Biochemist: The target is the 2Fe-2S iron-sulfur cluster binding domain-containing protein from Saprospiraceae bacterium.
Target sequence: MEWLTVYIRDKNQIDHAIQIPNEASYSLMELLKASELPILGTCGGMALCASCHIYVHSENILPGMKDAEELLLDSLVNSQTNSRLSCQIPVGDYLDQLIIEIADQ
Starting binder, an 87-residue minibinder and the first parent: MELLIRRMEEAVEDFLENNKIEEAKKFLRDLYDFYSGEIDQLREALREDEGGGGGSRRRRRRLRRKIRFNEKMKNFLQSELERLERR

This is the structural model for those sequences.
């Protein structure tokens, strides 16, 4: 089983490094929650709210946003061009060395 | 907007098919609270932009558009909650 490293800045500006298994059946949000980081997943990862909102700071090429994710992010006061919903990002090789920041809601 | 509403309806339908009416209500309440909170933040941002002396008309227009979007979602969720609460 391959392991990936993700670097996270939480809402308290504290930096974390976590190891996640490279298992495509998981989303990034699910592995962040399993690591006990303070990320919300209010809607259960259905892309219906932005509680799993993150900013991507690294150059990783992630799967593209679907229409629902784009619409929801566009409705937010704090969305930026590097915004994603972590529940909409499946785990895959492209996550290795990812640097993200948990958005403050 | 219709895409998100359709997905919300599908999620509620799935809860109901599995006899999880209280989970459906919690799902809708959590979403309602999310959109309500976003409206509050957007309104605060709008007030700050207007008070900032010559703030951007484009930014104010964008904020108002976002408020209307979130208000429509909130109204839909309120209506769904009322429907489920009546049984």
Both the structures and the verdicts on binding are computed, the verdicts being read from modelled interfaces, and nothing here is measured.
The first variant is Glu38Asp + Lys66Arg. In the parent, Glu38 on helix 2 packs against target Leu76 and hydrogen-bonds to the backbone of Val77. Lys66 on helix 3 lies against Ser75 and hydrogen-bonds to the backbone of Leu76. Each change keeps the charge, so does the binder tolerate them?

Structural biologist: The pair is predicted to be strongly harmful, and the parent stays as it was. The model no longer places the binder reliably, so there are no new contacts to read. Asp is shorter than Glu and Arg is bulkier than Lys, so either could upset a fitted contact, but the two changes can't be separated.

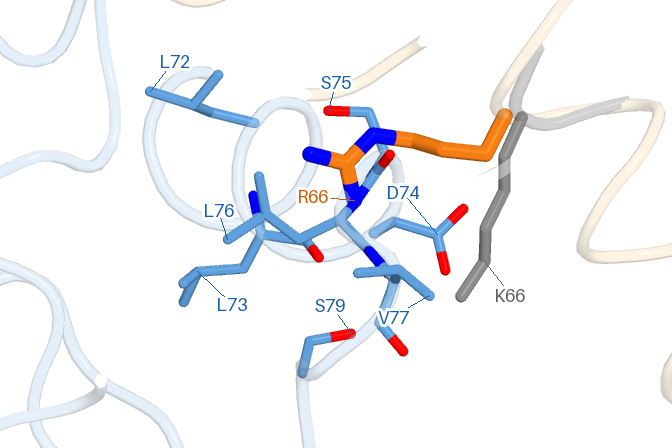
Close-up of Lys66Arg laid onto the parent's pose, with the old side chain gray, the new one orange and target residues, including Ser75, Leu76 and Val77, in blue. These views use one predicted model apiece and draw its polar contacts as dashes; the text counts only contacts that most of the models share.

Biochemist: Next is Glu17Arg, a reversal of charge on helix 1. Glu17 has no steady contact with the target. Does the swap matter?

Structural biologist: It is predicted to be harmless, with binding about level with the parent, which is kept. Arg17 doesn't touch the target either. A side chain this far from the interface probably has little direct say in binding.

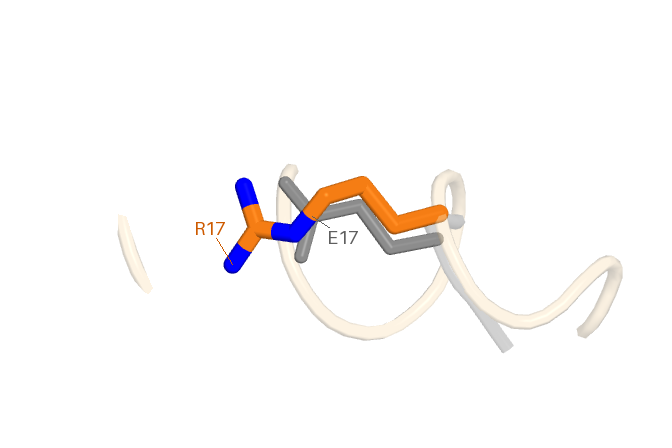
Close-up of Glu17Arg, with no target residue near enough to be drawn.

Biochemist: Now Gln41Lys on helix 2, as a single change. Gln41 packs against target Val77. What does a longer, positively charged side chain do there?

Structural biologist: This variant is expected to be a much stronger binder, so Lys41 is carried forward in a new parent. Lys41 still packs against Val77 and adds a hydrogen bond to the backbone of target Gln105. The extra length and the charged amine are the likely reason, since this change was made alone.

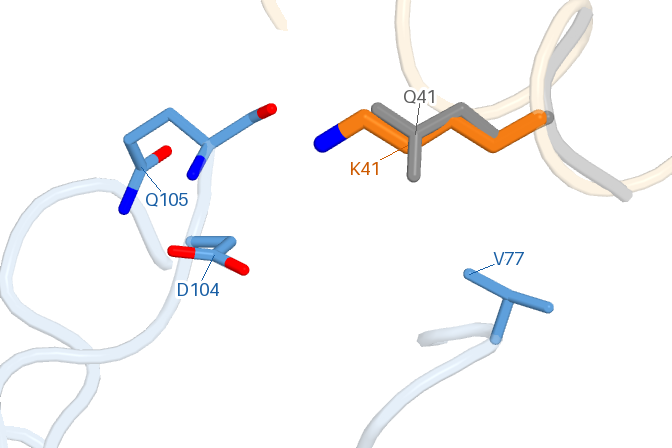
Close-up of Gln41Lys beside target Val77, Asp104 and Gln105.

Biochemist: From that parent, take Ala11Leu + Phe27Leu + Asn70Gln. Ala11 on helix 1 sits on target Met46. Phe27 on helix 2 covers Cys43, Met46 and Leu48. Asn70 on helix 3 hydrogen-bonds to the backbone of Ser75. How does the trio fare?

Structural biologist: It is expected to be a weaker binder, and the parent stands. Leu11 still meets Met46, and Gln70 keeps its bond while adding one to Ser75 itself. Leu27, smaller and not aromatic, keeps only Cys43. Nearby, binder Phe34 gains Ser51 while Asp30 loses Thr42. With gains and losses mixed, the contacts don't show which change is to blame.

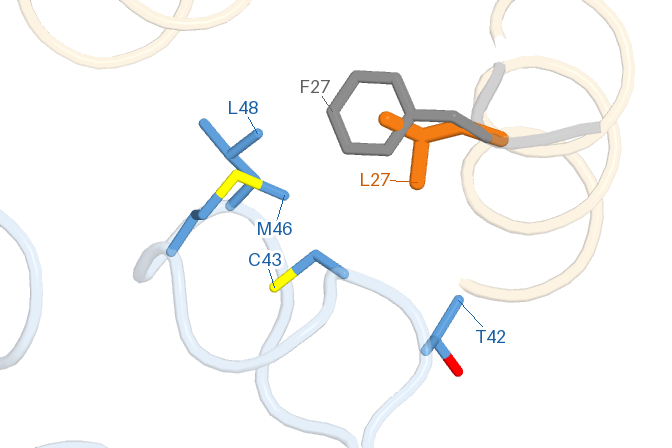
Close-up of Phe27Leu, with target Thr42, Cys43, Met46 and Leu48.

Biochemist: Arg7Pro + Phe69Tyr comes next. Arg7, on helix 1, packs against target Leu48, while Phe69, on helix 3, packs against Ser75. Can the binder take both?

Structural biologist: The double change is predicted to be harmful, so neither goes forward. Pro7 still meets Leu48, and Tyr69 even adds Leu71 to Ser75. Binder Leu3 trades Ala68 for Leu71. The contacts look nearly intact, so they don't explain the loss. Proline fits poorly within a helix, which may contribute, but the variant doesn't isolate it.

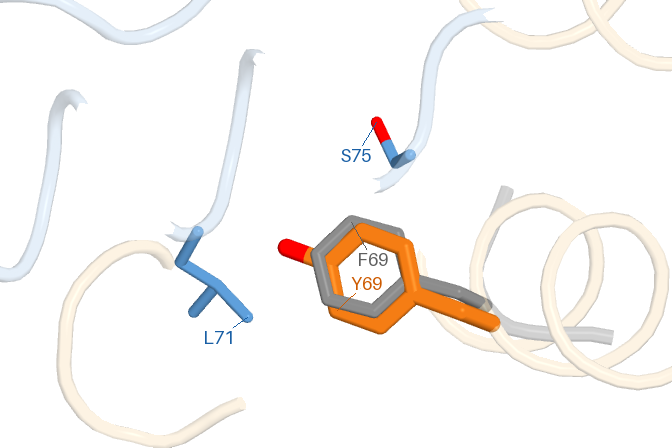
Close-up of Phe69Tyr near target Leu71 and Ser75.

Biochemist: What about Lys41Gln + Phe69Lys? The first restores the starting residue where Lys41 packs on target Val77 and bonds to the backbone of Gln105. The second puts a charge where Phe69 rests on Ser75.

Structural biologist: Together they are predicted to be strongly harmful, and the parent keeps Lys41 and Phe69. Gln41 holds Val77 but loses Gln105. Lys69 gives up Ser75 for a salt bridge with target Asp74. On helix 1, Leu3 gains Leu71, and Arg7 gains Ala68 and a bond to the backbone of Met46. Those gains evidently don't compensate. Losing the longer, charged Lys41 probably costs something, though the share due to position 69 is unknown.

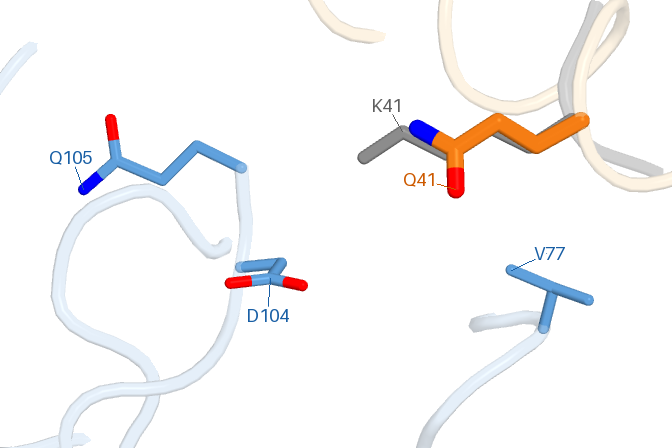
Close-up of Lys41Gln, with target Val77, Asp104 and Gln105.

Biochemist: Consider Leu4Tyr + Ala11Leu + Glu38Tyr. Leu4 on helix 1 packs against target Ala68, Leu71 and Leu72. Ala11 sits on Met46. Glu38 packs on Leu76 and bonds to the backbone of Val77. Is there room for two tyrosines?

Structural biologist: Apparently not: the variant is expected to be a far weaker binder, and the parent is unchanged. The model finds no dependable placement, so none of the new side chains has a contact worth quoting. All three are larger than what they replace at 4 and 11, and Tyr38 gives up a negative charge. Crowding is a reasonable suspicion, but no single change can be blamed.

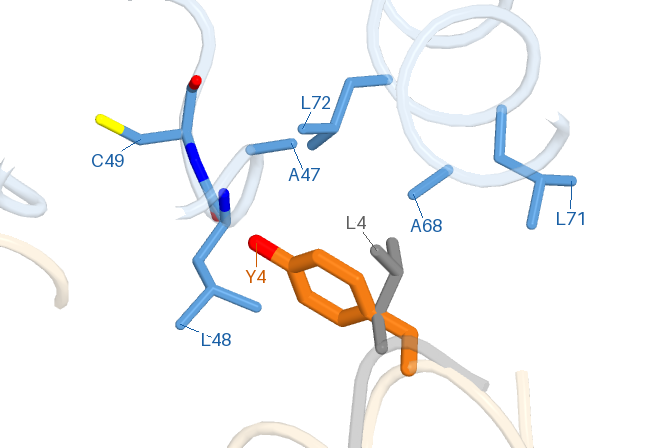
Close-up of Leu4Tyr laid onto the parent's pose, with target residues including Ala68, Leu71 and Leu72.

Biochemist: Then Met8Lys + Leu31Tyr + Leu42Asn. Met8 on helix 1 covers target Leu48, Leu31 on helix 2 packs against Leu48 and Cys49, and Leu42, further along that helix, packs against Val77. What happens when all three turn more polar?

Structural biologist: The variant is predicted to be strongly harmful, and the parent remains. Again the model can't settle on a position for the binder. Replacing three greasy side chains with polar or partly polar ones likely weakens the hydrophobic contact, although the trio can't be divided.

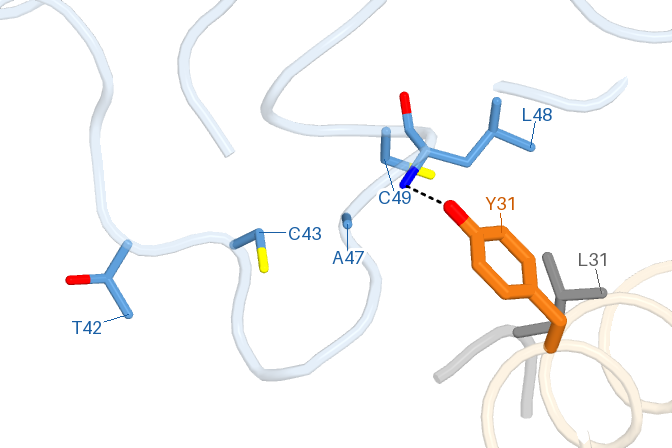
Close-up of Leu31Tyr, with target Thr42, Cys43, Ala47, Leu48 and Cys49.

Biochemist: Met8Gln + Glu38Asn + Lys41Arg touches three interface positions. Met8 meets target Leu48. Glu38 meets Leu76 and the backbone of Val77. Lys41 meets Val77 and the backbone of Gln105. Are these gentler swaps accepted?

Structural biologist: No, this is expected to be a much weaker binder, and the parent holds. Every new side chain makes only faint contact: Gln8 with Leu48, Asn38 with Ser75 and Leu76, Arg41 with Val77 and Gln105. Binder Phe34 gains Leu76, but Ala11 loses Met46, Leu31 loses Cys49, and Tyr35 loses its bond to the backbone of Leu48. Gln is more polar than Met, and Asn is shorter than Glu and uncharged, so both may contribute.

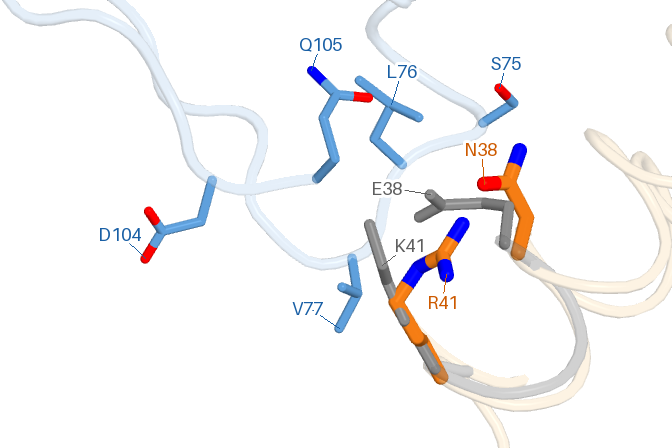
Close-up of Lys41Arg and Glu38Asn, with target Ser75, Leu76, Val77, Asp104 and Gln105.

Biochemist: Phe27Met + Phe34Val + Glu82Ala removes two aromatics from helix 2. Phe27 covers target Cys43, Met46 and Leu48, and Phe34 packs against Cys49 and Ala50. Glu82, on helix 3, has no steady contact. Which way does this go?

Structural biologist: It is predicted to be helpful, and all three changes enter the new parent. Oddly, the edited positions touch less: Met27 only grazes Met46 and Leu48, and Val34 packs on Thr42 instead. Ala82 stays clear of the target. Ala11 loses Met46 and Asp30 loses Thr42, while Leu3 gains Leu71 and Arg7 gains a bond to the backbone of Met46. Better seating of helix 1 may be the benefit, but the contacts don't settle it.

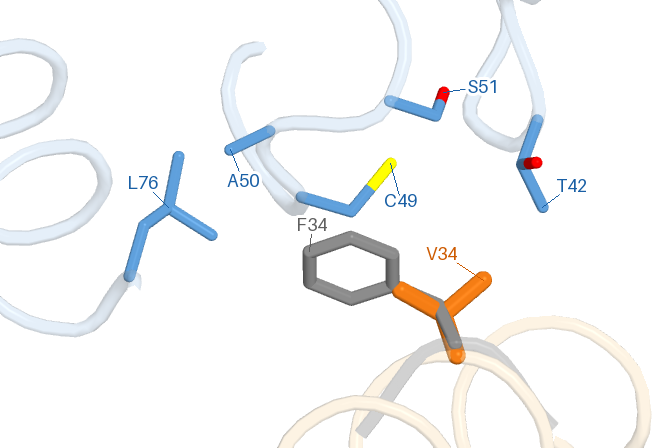
Close-up of Phe34Val, with target Thr42, Cys49, Ala50, Ser51 and Leu76.

Biochemist: Lys20Met is a lone change in the loop between helices 1 and 2. Lys20 has no steady contact with the target. Is it as free to vary as position 17?

Structural biologist: It isn't. The variant is predicted to be strongly harmful, and Lys20 stays. The binder loses its reliable placement altogether. As Lys20 never touched the target, the contacts can't explain this.

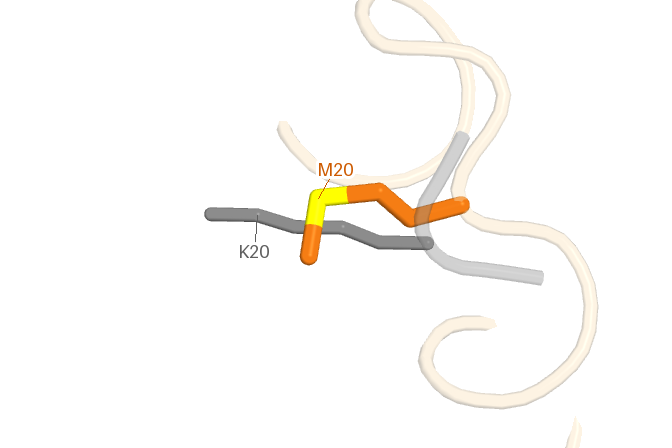
Close-up of Lys20Met laid onto the parent's pose, with no target residue near enough to be drawn.

Biochemist: Now Met27Phe + Leu31His + Lys66Glu. Met27, which would return to the starting Phe, grazes target Met46 and Leu48. Leu31 packs on Leu48 and Cys49. Lys66 packs on Ser75 and bonds to the backbone of Leu76. What is the effect?

Structural biologist: It is expected to be a far weaker binder, so the parent is retained. The modelled placement is unreliable here too. His31 is more polar than Leu, and Glu66 puts a negative charge near the target's acidic Asp74. Either could hurt, but the three changes came together.

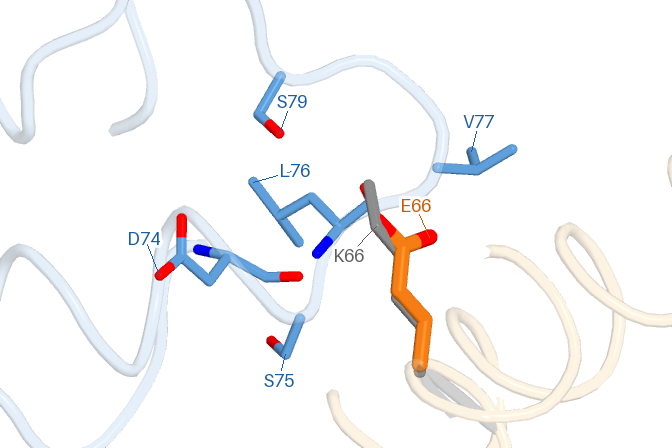
Close-up of Lys66Glu laid onto the parent's pose, with target residues including Asp74, Ser75 and Leu76.

Biochemist: Arg7Ser tests helix 1 by itself. In this parent Arg7 packs against target Ala68 and hydrogen-bonds to the backbone of Met46. Can a small polar residue stand in?

Structural biologist: The swap is predicted to be strongly harmful, and Arg7 is kept. Ser7 has no steady contact with the target. Its side chain is probably too short to do what Arg did, and here nothing else changed.

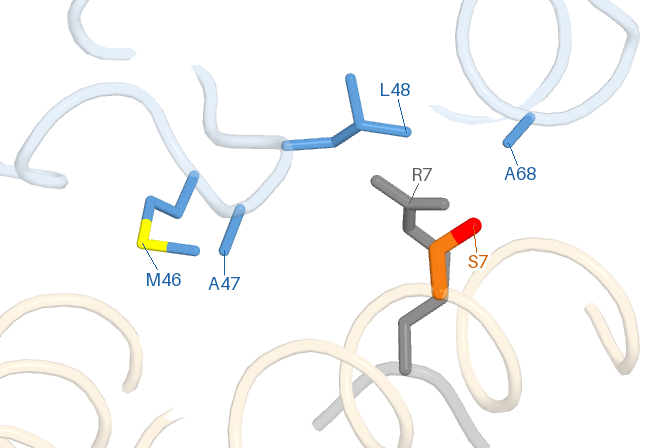
Close-up of Arg7Ser, with target Met46, Ala47, Leu48 and Ala68.

Biochemist: Val34Tyr + Asp49Ala puts an aromatic back on helix 2. Val34 packs against target Thr42, and Asp49, at the far end of the helix, has no steady contact. What does the model make of it?

Structural biologist: The variant is expected to be a stronger binder, and both changes are carried into the parent. Tyr34 packs against Cys49, Ala50 and Ser51 and hydrogen-bonds to the backbone of Ala50. Met27 now packs properly on Met46, whereas Glu38 loses Leu76 and Val77. Tyr offers both an aromatic ring and a hydroxyl, a likely source of the gain. Ala49 makes no contact, but its share is untested.

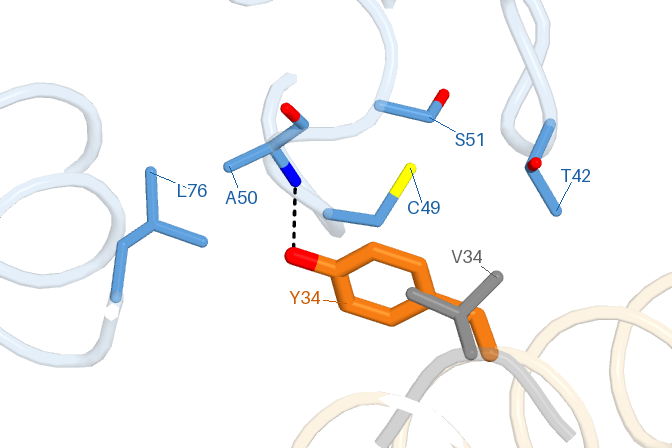
Close-up of Val34Tyr, with target Thr42, Cys49, Ala50, Ser51 and Leu76.

Biochemist: Leu42Met exchanges one greasy side chain for another on helix 2. Leu42 packs against target Val77. Is that a safe substitution?

Structural biologist: Surprisingly, it is predicted to be strongly harmful, and Leu42 stays. Met42 packs on Leu76 instead of Val77, and Lys66 also gains Leu76. Shape may matter as well as greasiness, since Met is longer and unbranched, but so large a drop isn't fully explained by the contacts.

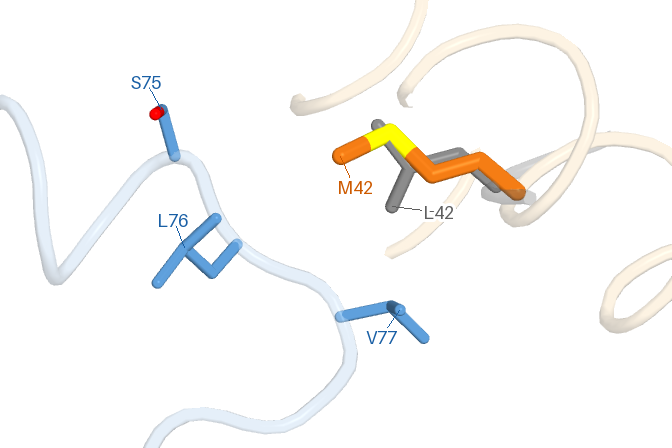
Close-up of Leu42Met, with target Ser75, Leu76 and Val77.

Biochemist: And Leu31Ile + Phe69Ile? Leu31 packs against target Leu48 and Cys49, and Phe69 against Ser75.

Structural biologist: This pair is expected to be a much weaker binder, and the parent is unchanged. Ile31 keeps Leu48 but swaps Cys49 for Cys43, and Ile69 only brushes Ser75. Glu38 regains Leu76 and Lys41 regains the backbone of Gln105, without rescuing the design. Losing the aromatic ring at 69 may matter, though the pair doesn't isolate it.

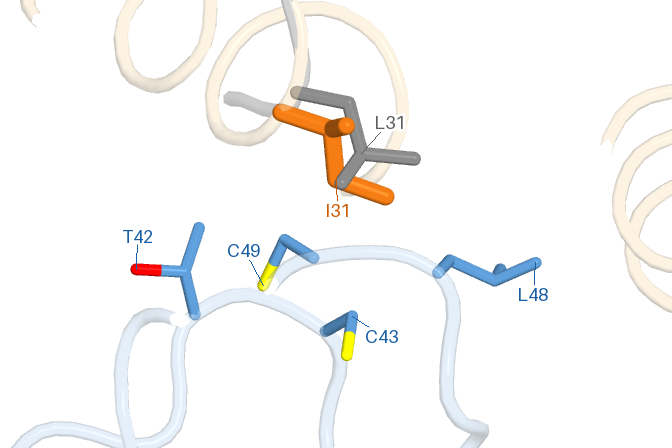
Close-up of Leu31Ile, with target Thr42, Cys43, Leu48 and Cys49.

Biochemist: Which design comes out on top, and how does it differ from the start?

Structural biologist: It is the Val34Tyr + Asp49Ala variant. Relative to the start it carries Phe27Met, Phe34Tyr, Gln41Lys, Asp49Ala and Glu82Ala, and it is expected to be a far stronger binder.
Final binder: MELLIRRMEEAVEDFLENNKIEEAKKMLRDLYDYYSGEIDKLREALREAEGGGGGSRRRRRRLRRKIRFNEKMKNFLQSELARLERR

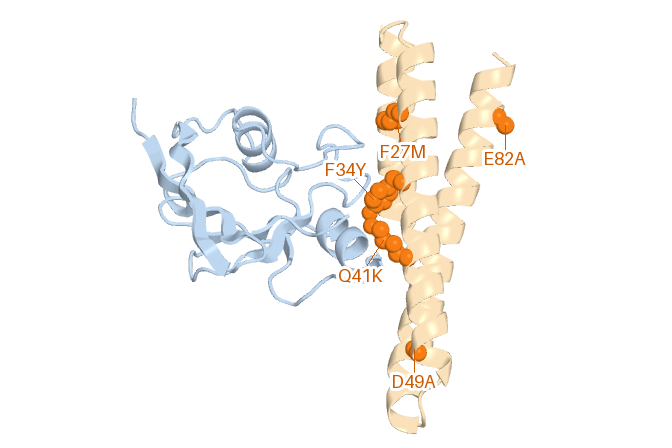
The whole final complex, target pale blue and binder pale orange, with the side chains that differ from the start as orange spheres.

Biochemist: What, then, does this target want from a binder?

Structural biologist: The predictions favor a greasy core. Leu3 and Leu4 lie over target Ala68 and Leu71, Met8 and Leu31 cover Leu48, and Leu42 packs on Val77. Leu42 is the firmest lesson, because even Met fails there alone. Polar replacements at 8 and 31 appear only in losing groups, so avoiding them is sensible but less certain.

Around that core, the predictions favor side chains that reach the target's backbone. Arg7 does so at Met46, and Ser fails there alone. Tyr34 does so at Ala50 and looks better than Val, with Asp49Ala alongside. Lys66 and Asn70 do so at Leu76 and Ser75; Arg and Glu at 66 fail only in company, and Gln at 70 keeps the bond within a losing trio. Tyr35 bonds to the backbone of Leu48 but was never varied.

Phe69 is best left aromatic and unaltered, as Tyr, Lys and Ile all sit in losing groups. Lys41 clearly beats Gln in the starting design, yet the final model shows no steady contact for it, so its role there is unclear. Glu38 also loses its contacts in the final model, though every variant replacing it fares far worse.

Lastly, distance from the target doesn't guarantee freedom: position 17 tolerates a reversed charge, while Lys20 doesn't tolerate Met.